Client: My target is small ribosomal subunit protein bS6 from Campylobacter jejuni: MKHYEVLFILKPTLTEEEVNTKLEFVKEVLTKNSAEIETVVPMGTRKLAYKIKKYERGTYFVIYFKAPTNLIAELERVLRITEEVIRFLIVKYENKKEIAAWEKLSHGIKQSKKEIKPLDAPEIQ

My starting antibody Fv is: VH: QVQLVQSGAEVKKPGASVKVSCKAFGYNIRYTTIHWVRQAPGQGLEWVGWIDVPFGETKYAQKFQGRVTMTRDTSISTAYMELSRLRSDDTAVYYCARSGLSPDSNALDVWGQGTMVTVSS VL: DIQMTQSPSSVSASVGDRVTIACRASQDISNDLNWYQQRPGKAPQLLIYAADNLESGVPSRFSGSGSGTDFTLTINSLQPEDFATYYCQQEYDERFTFGGGTKLEIK

Structure prediction before any mutation:
Amino acid sequence: MKHYEVLFILKPTLTEEEVNTKLEFVKEVLTKNSAEIETVVPMGTRKLAYKIKKYERGTYFVIYFKAPTNLIAELERVLRITEEVIRFLIVKYENKKEIAAWEKLSHGIKQSKKEIKPLDAPEIQ
Amino acid sequence: QVQLVQSGAEVKKPGASVKVSCKAFGYNIRYTTIHWVRQAPGQGLEWVGWIDVPFGETKYAQKFQGRVTMTRDTSISTAYMELSRLRSDDTAVYYCARSGLSPDSNALDVWGQGTMVTVSS
Amino acid sequence: DIQMTQSPSSVSASVGDRVTIACRASQDISNDLNWYQQRPGKAPQLLIYAADNLESGVPSRFSGSGSGTDFTLTINSLQPEDFATYYCQQEYDERFTFGGGTKLEIK
């Protein structure tokens, strides 16, 4: 099990429900492939430093997780083909200094002050 | 509290290179863009370029293309600017500054203290 | 590159005065204009972003206005700490550019 971070950016045009659906989809890809999710950090919708796929804004998420190395190819494949994901980055933390930084980052930002909250579904099933 | 802390003053000869560091405290540098802005003595602010920390993409002002390289090491929360083939008119204070944590702008909301780079024979 | 022209290059004023500083872009930059204050010997500090939004902690005597090509920074009722140099900066292009600065001096 290695220490990882994935940053992914969703289209800014998604509703809160669509955002939550995509977040849960990514989390499911991780858990179905033996990953252990440590922290999910919603970072909100933000103005981009440069345009990505003609979008000027994006909705950011970071997930800190531990996983077997063979998961990463599948995660990368899935993120690449998911249209709602406009960009992503997977980071591996390998040496003792990096793992210590991972521990600090994953625990120090578990609770952001203003997180995006999922809107409950408008329909009662 | 959020802070950017830069490396100390440098004295260089013409033709040399300088590498200035910018270390972030109190936030995760990976989710931001780090800009470099210089100010020659008695002069105004001049934008040098930025590095998009998460993806490593860079954009440089045209006058610095081919002489400047911006890098980062997210494991130590540090961004770098290296300027090569120094000339006397590169003598300036070099600031780092961040953007990318505001939903509405890429304004430079936190600045380092500046690094004086002096280029003289 | 987008050129930013500030005027005046310097202005003398007294405590309590109202001062207006202009910034003009060489093309339409929408509201992608920021203002910075730099006190002598200090790093710049953000005052105004997106043309008219005050940064947190900035006194309400500062205001920004404008869009397109013409922008203004206004300081109502000058205080001693406001004597500094002011810069505009555009973020419309990925390559940022600053204005030449306006030095505000005590009369």
């Amino acid at each position: 099990m290695k220490h990882y971070e994935v940053l992914f950016i969703l289209k800014p045009t998604l509703t809160e429900e669509e955002v939550n659906t995509k977040l849960e989809f990514v989390k499911e890809v991780l858990t179905k492939n033996s990953a252990e999710i440590e922290t999910v950090v919603p970072m909100g919708t933000r103005k981009l430093a440069y345009k990505i796929k003609k979008y000027e804004r994006g909705t950011y998420f970071v997930i800190y997780f531990k996983a077997p190395t063979n998961l990463i190819a599948e995660l990368e494949r899935v993120l690449r083909i998911t249209e709602e994901v406009i960009r992503f980055l997977i980071v591996k933390y390998e040496n003792k200094k990096e793992i210590a930084a991972w521990e600090k980052l994953s625990h120090g930002i578990k609770q952001s002050k203003k997180e995006i909250k999922p809107l409950d579904a408008p329909e009662i099933q | 509290q959020v802070q950017l802390v830069q490396s100390g003053a440098e004295v260089k000869k013409p033709g040399a290179s300088v590498k200035v560091s910018c270390k972030a405290f109190g936030y995760n540098i990976r989710y931001t863009t780090i800009h470099w802005v210089r100010q020659a003595p008695g002069q105004g602010l001049e934008w040098v370029g930025w590095i998009d920390v998460p993806f490593g993409e860079t954009k440089y002002a045209q006058k610095f293309q081919g002489r400047v390289t911006m890098t980062r090491d997210t494991s130590i929360s540090t961004a770098y600017m290296e300027l090569s083939r120094l000339r006397s008119d590169d003598t300036a204070v070099y600031y780092c500054a961040r953007s990318g944590l505001s939903p509405d702008s890429n304004a430079l909301d936190v600045w380092g203290q500046g690094t004086m780079v002096t280029v003289s024979s | 590159d987008i050129q930013m022209t500030q005027s005046p290059s310097s202005v003398s004023a007294s405590v309590g005065d109202r001062v207006t500083i202009a910034c003009r872009a060489s093309q339409d930059i929408s509201n992608d204009l920021n203002w910075y204050q730099q006190r002598p010997g200090k790093a710049p500090q953000l005052l105004i972003y997106a043309a008219d939004n005050l940064e947190s902690g900035v006194p309400s005597r500062f205001s920004g206005s404008g869009s397109g090509t013409d922008f203004t920074l206004t300081i109502n009722s000058l205080q001693p700490e406001d004597f500094a140099t002011y810069y505009c900066q555009q973020e419309y292009d990925e390559r940022f550019t600053f204005g030449g600065g306006t030095k505000l001096e005590i009369k």

How does it sit?

Consultant: Structures and binding outcomes here are all computed, not measured. Numbering is sequential along each chain, and residues without VH or VL belong to the target.

VH Arg30 and VH Tyr31 engage Glu5, while VH Phe55 lies against Leu7, Ile9 and the Arg87–Leu89 strand. VH Glu57 pairs with Arg87 beside Tyr50. CDR-H3 hydrogen-bonds along Arg46–Leu48, and VL Asp32 and VL Glu91 form salt bridges with Lys47.

Client: Are VH Asn28Tyr and VH Asn106His tolerated together?

Consultant: Yes, with predicted affinity about unchanged. VH His106 extends backbone hydrogen bonding from Leu48 to Lys47 and Ala49, but VH Tyr28 gives up Tyr64 and Leu105 as the pose shifts. Gain and loss may cancel.

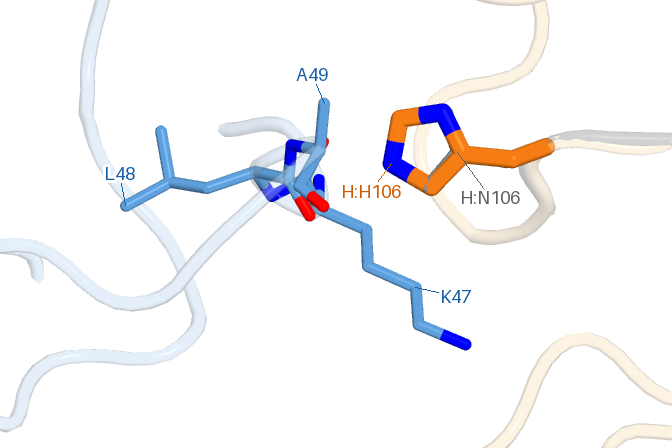
VH Asn106His beside Lys47, Leu48 and Ala49, with the old side chain gray, the new orange and target residues blue. Throughout, dashed lines are the polar contacts of just the one model drawn; the text follows the consensus of the predictions, so the two can differ.

Client: Would VH Tyr31Trp with VH Phe55Tyr outcompete the parent?

Consultant: No, it is predicted to lose. VH Trp31 keeps the Glu5 hydrogen bond but not the one to Tyr64. VH Tyr55 bonds to the Phe88 backbone but leaves Leu7 and Ile9, possibly a poor trade for hydrophobic packing.

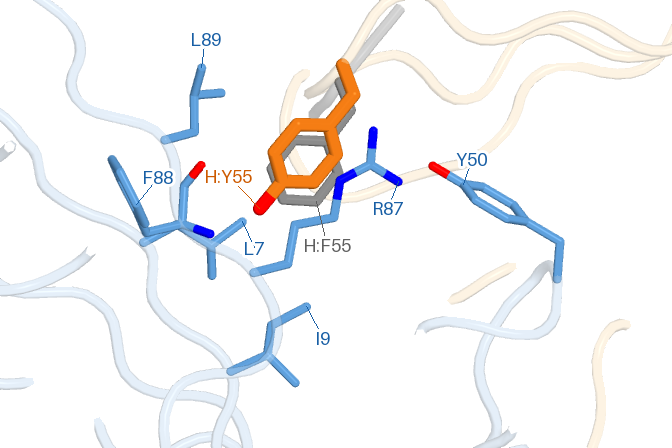
VH Phe55Tyr with Leu7, Ile9 and Phe88.

Client: Estimate the effect of VH Glu57Asp with VL Glu91Asp.

Consultant: They likely maintain binding. The shorter acids keep their respective salt bridges to Arg87 and Lys47, which may be enough. The parent stays.

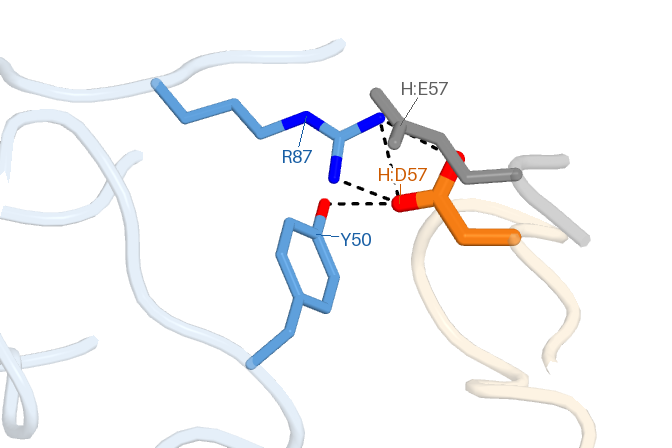
VH Glu57Asp with Tyr50 and Arg87.

Client: Are VH Arg30Met, VH Tyr31Ser and VH Leu101Asp tolerated?

Consultant: No, predicted affinity falls sharply, and no reliable pose emerges. Removing the Glu5 salt bridge and the ring against Met43 and Val62 could explain it, but the mutations cannot be separated.

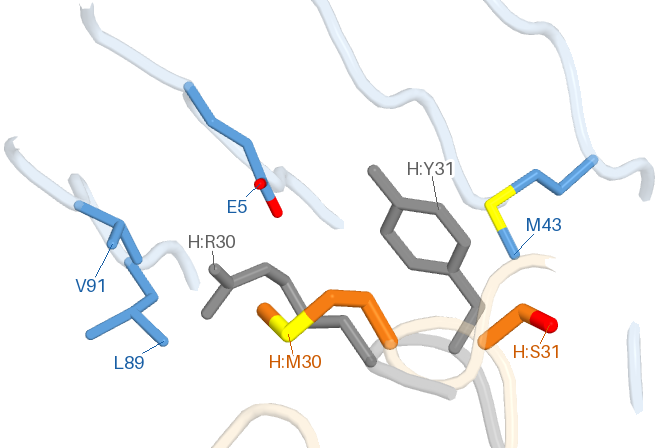
VH Tyr31Ser and VH Arg30Met with Glu5, Met43 and Val91.

Client: Would VH Pro54Ile, VH Gly100Ser and VH Ser105His beat the parent?

Consultant: No, this variant is expected to lose. VH Ile54 still meets Leu7 and VH His105 remains peripheral, but VH Ser100 lacks glycine's backbone bond to Arg46. Losing that bond, amid a shifted pose, may contribute.

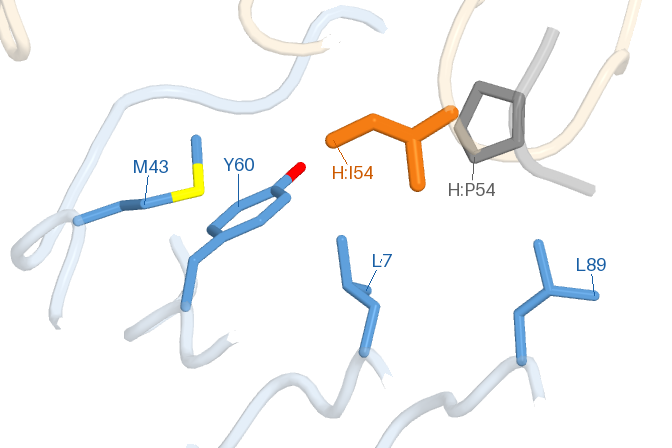
VH Pro54Ile with Leu7, Met43 and Leu89.

Client: What is your estimate for VH Glu57Asp alone?

Consultant: It likely improves binding slightly, and becomes the parent. Aspartate keeps the Arg87 bridge and adds a hydrogen bond to Tyr50. The pose also moves, pairing VH Asp73 with Lys97 while loosening VH Asn28, so the gain may not be purely local.

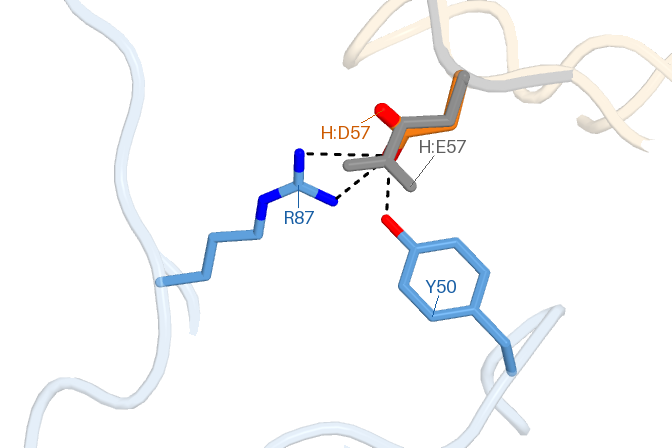
VH Glu57Asp overlaid beside Tyr50 and Arg87.

Client: Is VH Asn28Val tolerated?

Consultant: Yes, modelled affinity holds level, and the parent stays. Valine rests on Leu105, which asparagine now only grazes, but losses elsewhere, including the Lys97 bridge, may offset that.

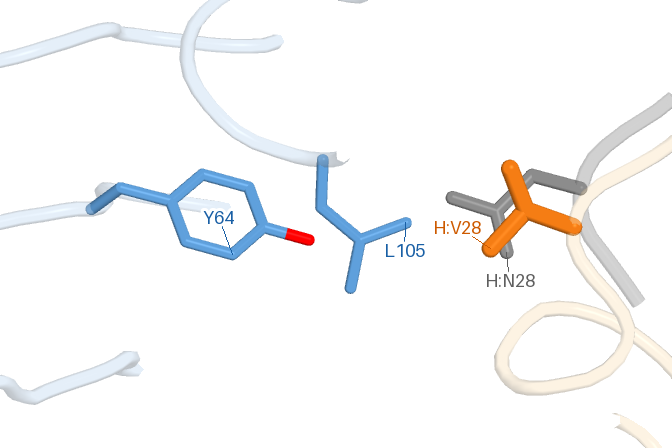
VH Asn28Val with Tyr64 and Leu105.

Client: Would VH Phe55Gln with VH Leu101Trp outcompete the parent?

Consultant: No, it is predicted to lose badly, with no trustworthy placement. Polar glutamine probably suits the Leu7 and Leu89 patch poorly, though bulky tryptophan near Arg46 could also interfere.

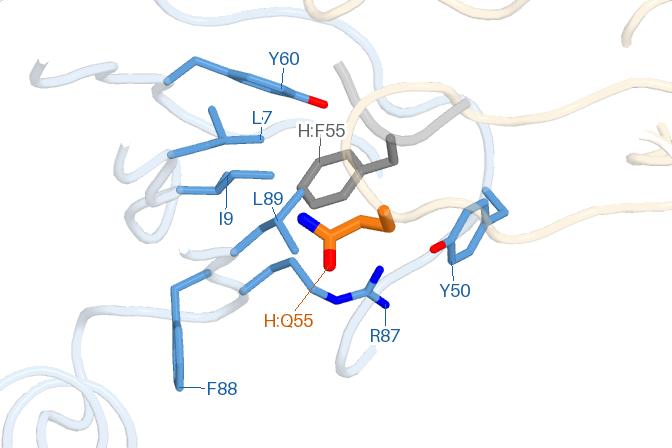
VH Phe55Gln with Leu7, Ile9 and Leu89.

Client: How would you rate VH Asn106Tyr with VL Glu91Thr?

Consultant: They likely impair binding. VH Tyr106 retains the Leu48 backbone bond and adds packing, whereas short, neutral VL Thr91 loses Lys47. The missing salt bridge is the more plausible cause.

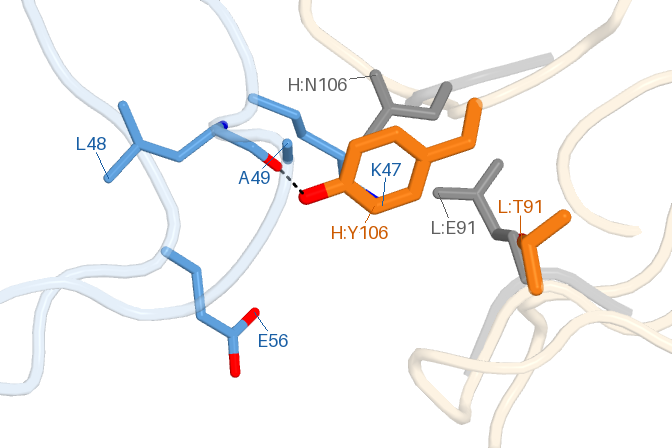
VH Asn106Tyr and VL Glu91Thr with Lys47 and Leu48.

Client: Does affinity survive VH Gly56Asp, VH Gly100Pro and VH Ser105Thr?

Consultant: Yes, it is computed to be about the same, so none is kept. VH Pro100 exchanges the Arg46 bond for contact with Lys113, suggesting that bond is replaceable. The other two positions make little or no contact before or after.

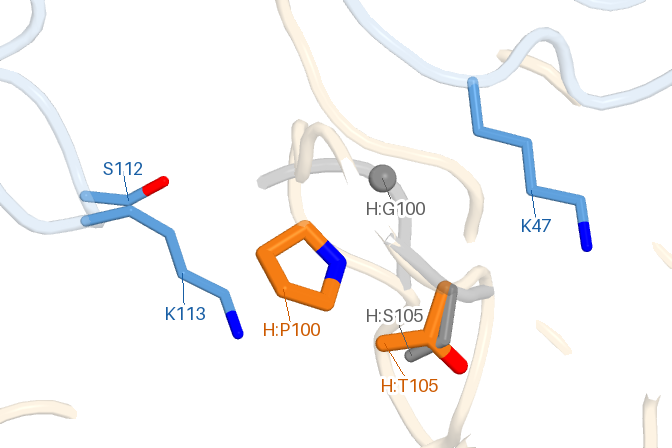
VH Gly100Pro and VH Ser105Thr with Lys47 and Lys113.

Client: Would VH Asn28Thr, VH Asp57Glu and VH Asp104Tyr beat the parent?

Consultant: Yes, by a wide predicted margin, and all three carry forward. VH Thr28 settles against Leu105. The restored VH Glu57 keeps Arg87 but drops the Tyr50 hydrogen bond, and VH Tyr104 only brushes Lys47 and Arg57. In the shifted pose, VH Tyr31 gains contacts with Glu5 and VH Arg30 bonds to Tyr93. These changes do not fully explain so large a gain or single out one mutation.

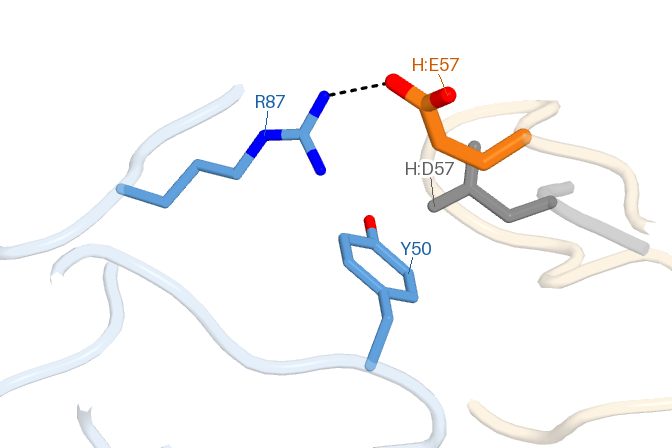
VH Asp57Glu with Tyr50 and Arg87.

Client: Estimate VH Ser102Asn with VL Glu91Asp.

Consultant: They likely impair binding severely. VL Asp91 still bridges to Lys47, but VH Asn102 loses serine's backbone pairing with that residue, which passes to VH Pro103. VH Pro54 also leaves Leu7. A slipped loop is a reasonable suspect, since VL Asp91 was tolerated in another combination.

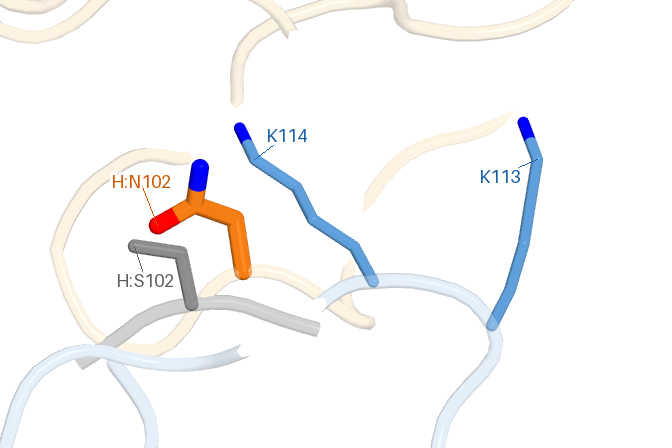
VH Ser102Asn with Lys113 and Lys114.

Client: Are VH Pro54Ile, VH Glu57Asp and VH Ser105Asn tolerated?

Consultant: No, predicted affinity drops. VH Ile54 adds Leu89, VH Asp57 bonds to Tyr50, and VH Asn105 stays marginal. However, the pose moves, pulling VH Thr28 off Leu105 and VH Asp52 off Tyr50, which may outweigh those gains.

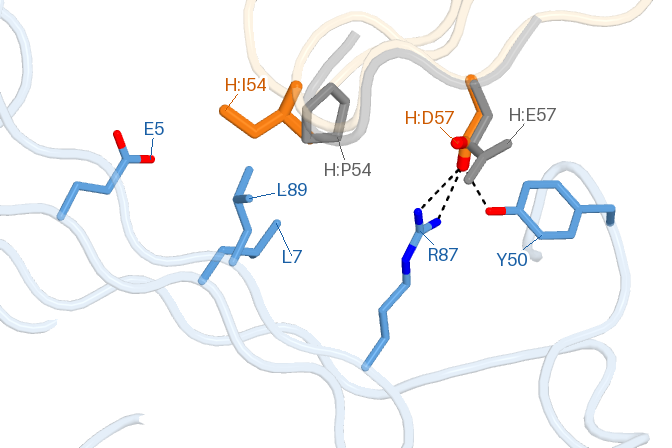
VH Glu57Asp and VH Pro54Ile with Leu7, Tyr50, Arg87 and Leu89.

Client: Would VH Thr28Tyr with VH Asp52Leu outcompete the parent?

Consultant: Yes, narrowly in the predictions, making it the new parent. VH Tyr28 reaches beyond Leu105 to Ile116 and Leu119, while VH Leu52 surrenders aspartate's hydrogen bond and packing with Tyr50. The broader hydrophobic contact may compensate, although tyrosine misses this patch in the first variant, so context seems to matter.

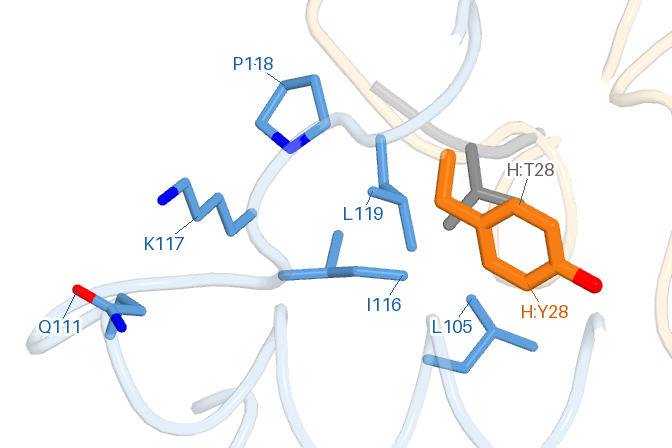
VH Thr28Tyr with Leu105, Ile116 and Leu119.

Client: Does VH Pro103Ser improve, impair or maintain binding?

Consultant: It likely maintains it, leaving the parent in place. Proline's contacts with Thr45 and Arg57 give way to a hydrogen bond with the Pro118 backbone, apparently an even exchange.

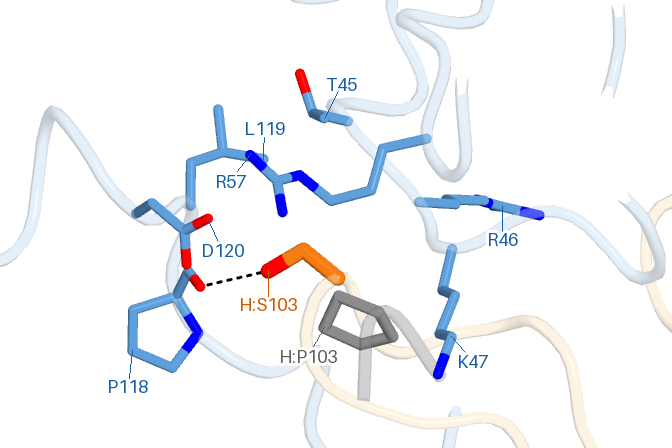
VH Pro103Ser with Thr45, Arg57 and Pro118.

Client: Is VH Glu57Trp tolerated?

Consultant: No, expected affinity plunges, and the pose is uncertain. Glutamate bonds to Tyr50 and pairs with Arg87. Tryptophan cannot supply that charge and may crowd the site.

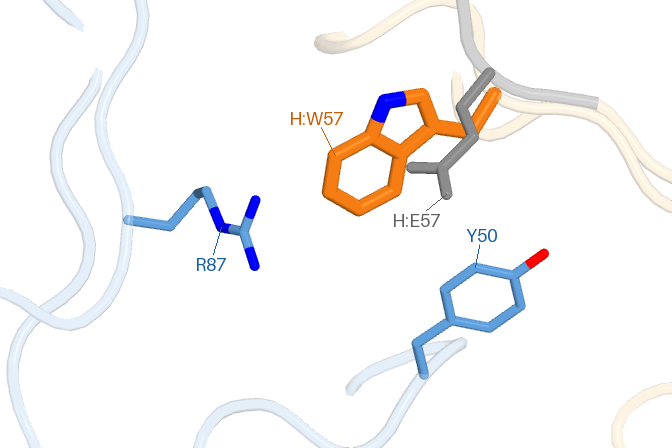
VH Glu57Trp with Tyr50 and Arg87.

Client: Would VL Glu91Trp beat the parent?

Consultant: No, it is predicted to fall far behind, without a dependable binding mode. A large neutral ring replaces an acidic partner of Lys47, and the likely cost of losing that charge fits the threonine variant too.

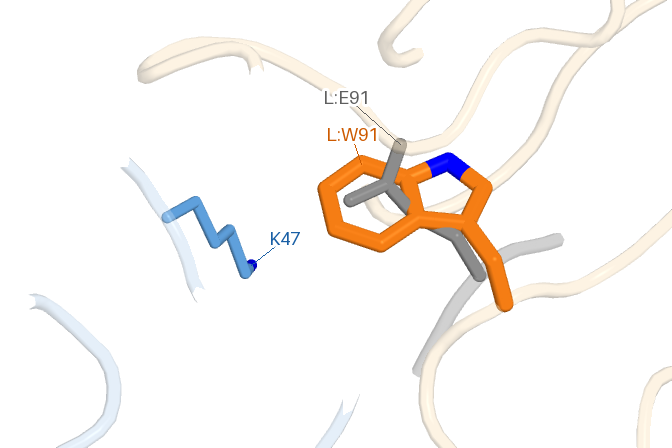
VL Glu91Trp with Lys47.

Client: Which design comes out best overall?

Consultant: The one carrying VH Asn28Tyr, VH Asp52Leu and VH Asp104Tyr, with a confidently modelled interface and far better predicted binding than the start: VH: QVQLVQSGAEVKKPGASVKVSCKAFGYYIRYTTIHWVRQAPGQGLEWVGWILVPFGETKYAQKFQGRVTMTRDTSISTAYMELSRLRSDDTAVYYCARSGLSPYSNALDVWGQGTMVTVSS VL: DIQMTQSPSSVSASVGDRVTIACRASQDISNDLNWYQQRPGKAPQLLIYAADNLESGVPSRFSGSGSGTDFTLTINSLQPEDFATYYCQQEYDERFTFGGGTKLEIK

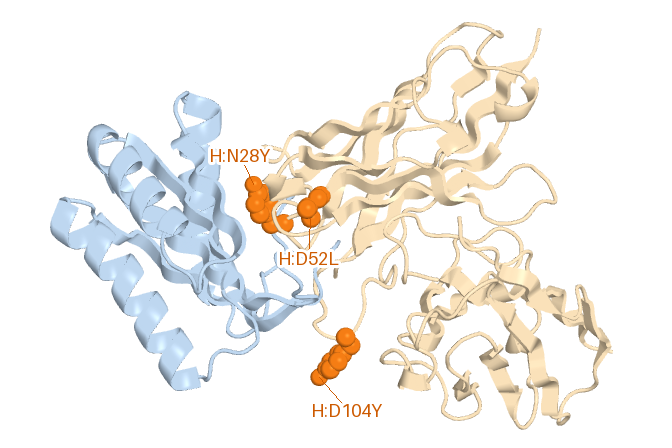
The final complex, with the target pale blue, the binder pale orange and side chains differing from the start as orange spheres.

Client: What does this target want from a binder?

Consultant: The predictions favor acids facing its basic residues: VH 57 at Arg87, and VL 32 and VL 91 at Lys47. Aspartate can form the bridges at VH 57 and VL 91, but the best design has glutamate at both.

They also favor keeping VH Arg30 and VH Tyr31 around Glu5, VH Pro54 and VH Phe55 on the hydrophobic strand surface, and the VH Ser102 backbone against Lys47. Tyrosine at VH 28 can cover Leu105, Ile116 and Leu119. These preferences come from combined mutations, so they are less certain, as are the contributions of VH Leu52 and VH Tyr104.

They argue most clearly against tryptophan at VH 57 or VL 91, and more tentatively against smaller polar replacements for the rings at VH 31 and VH 55. An added local contact deserves caution whenever the pose moves and sheds others.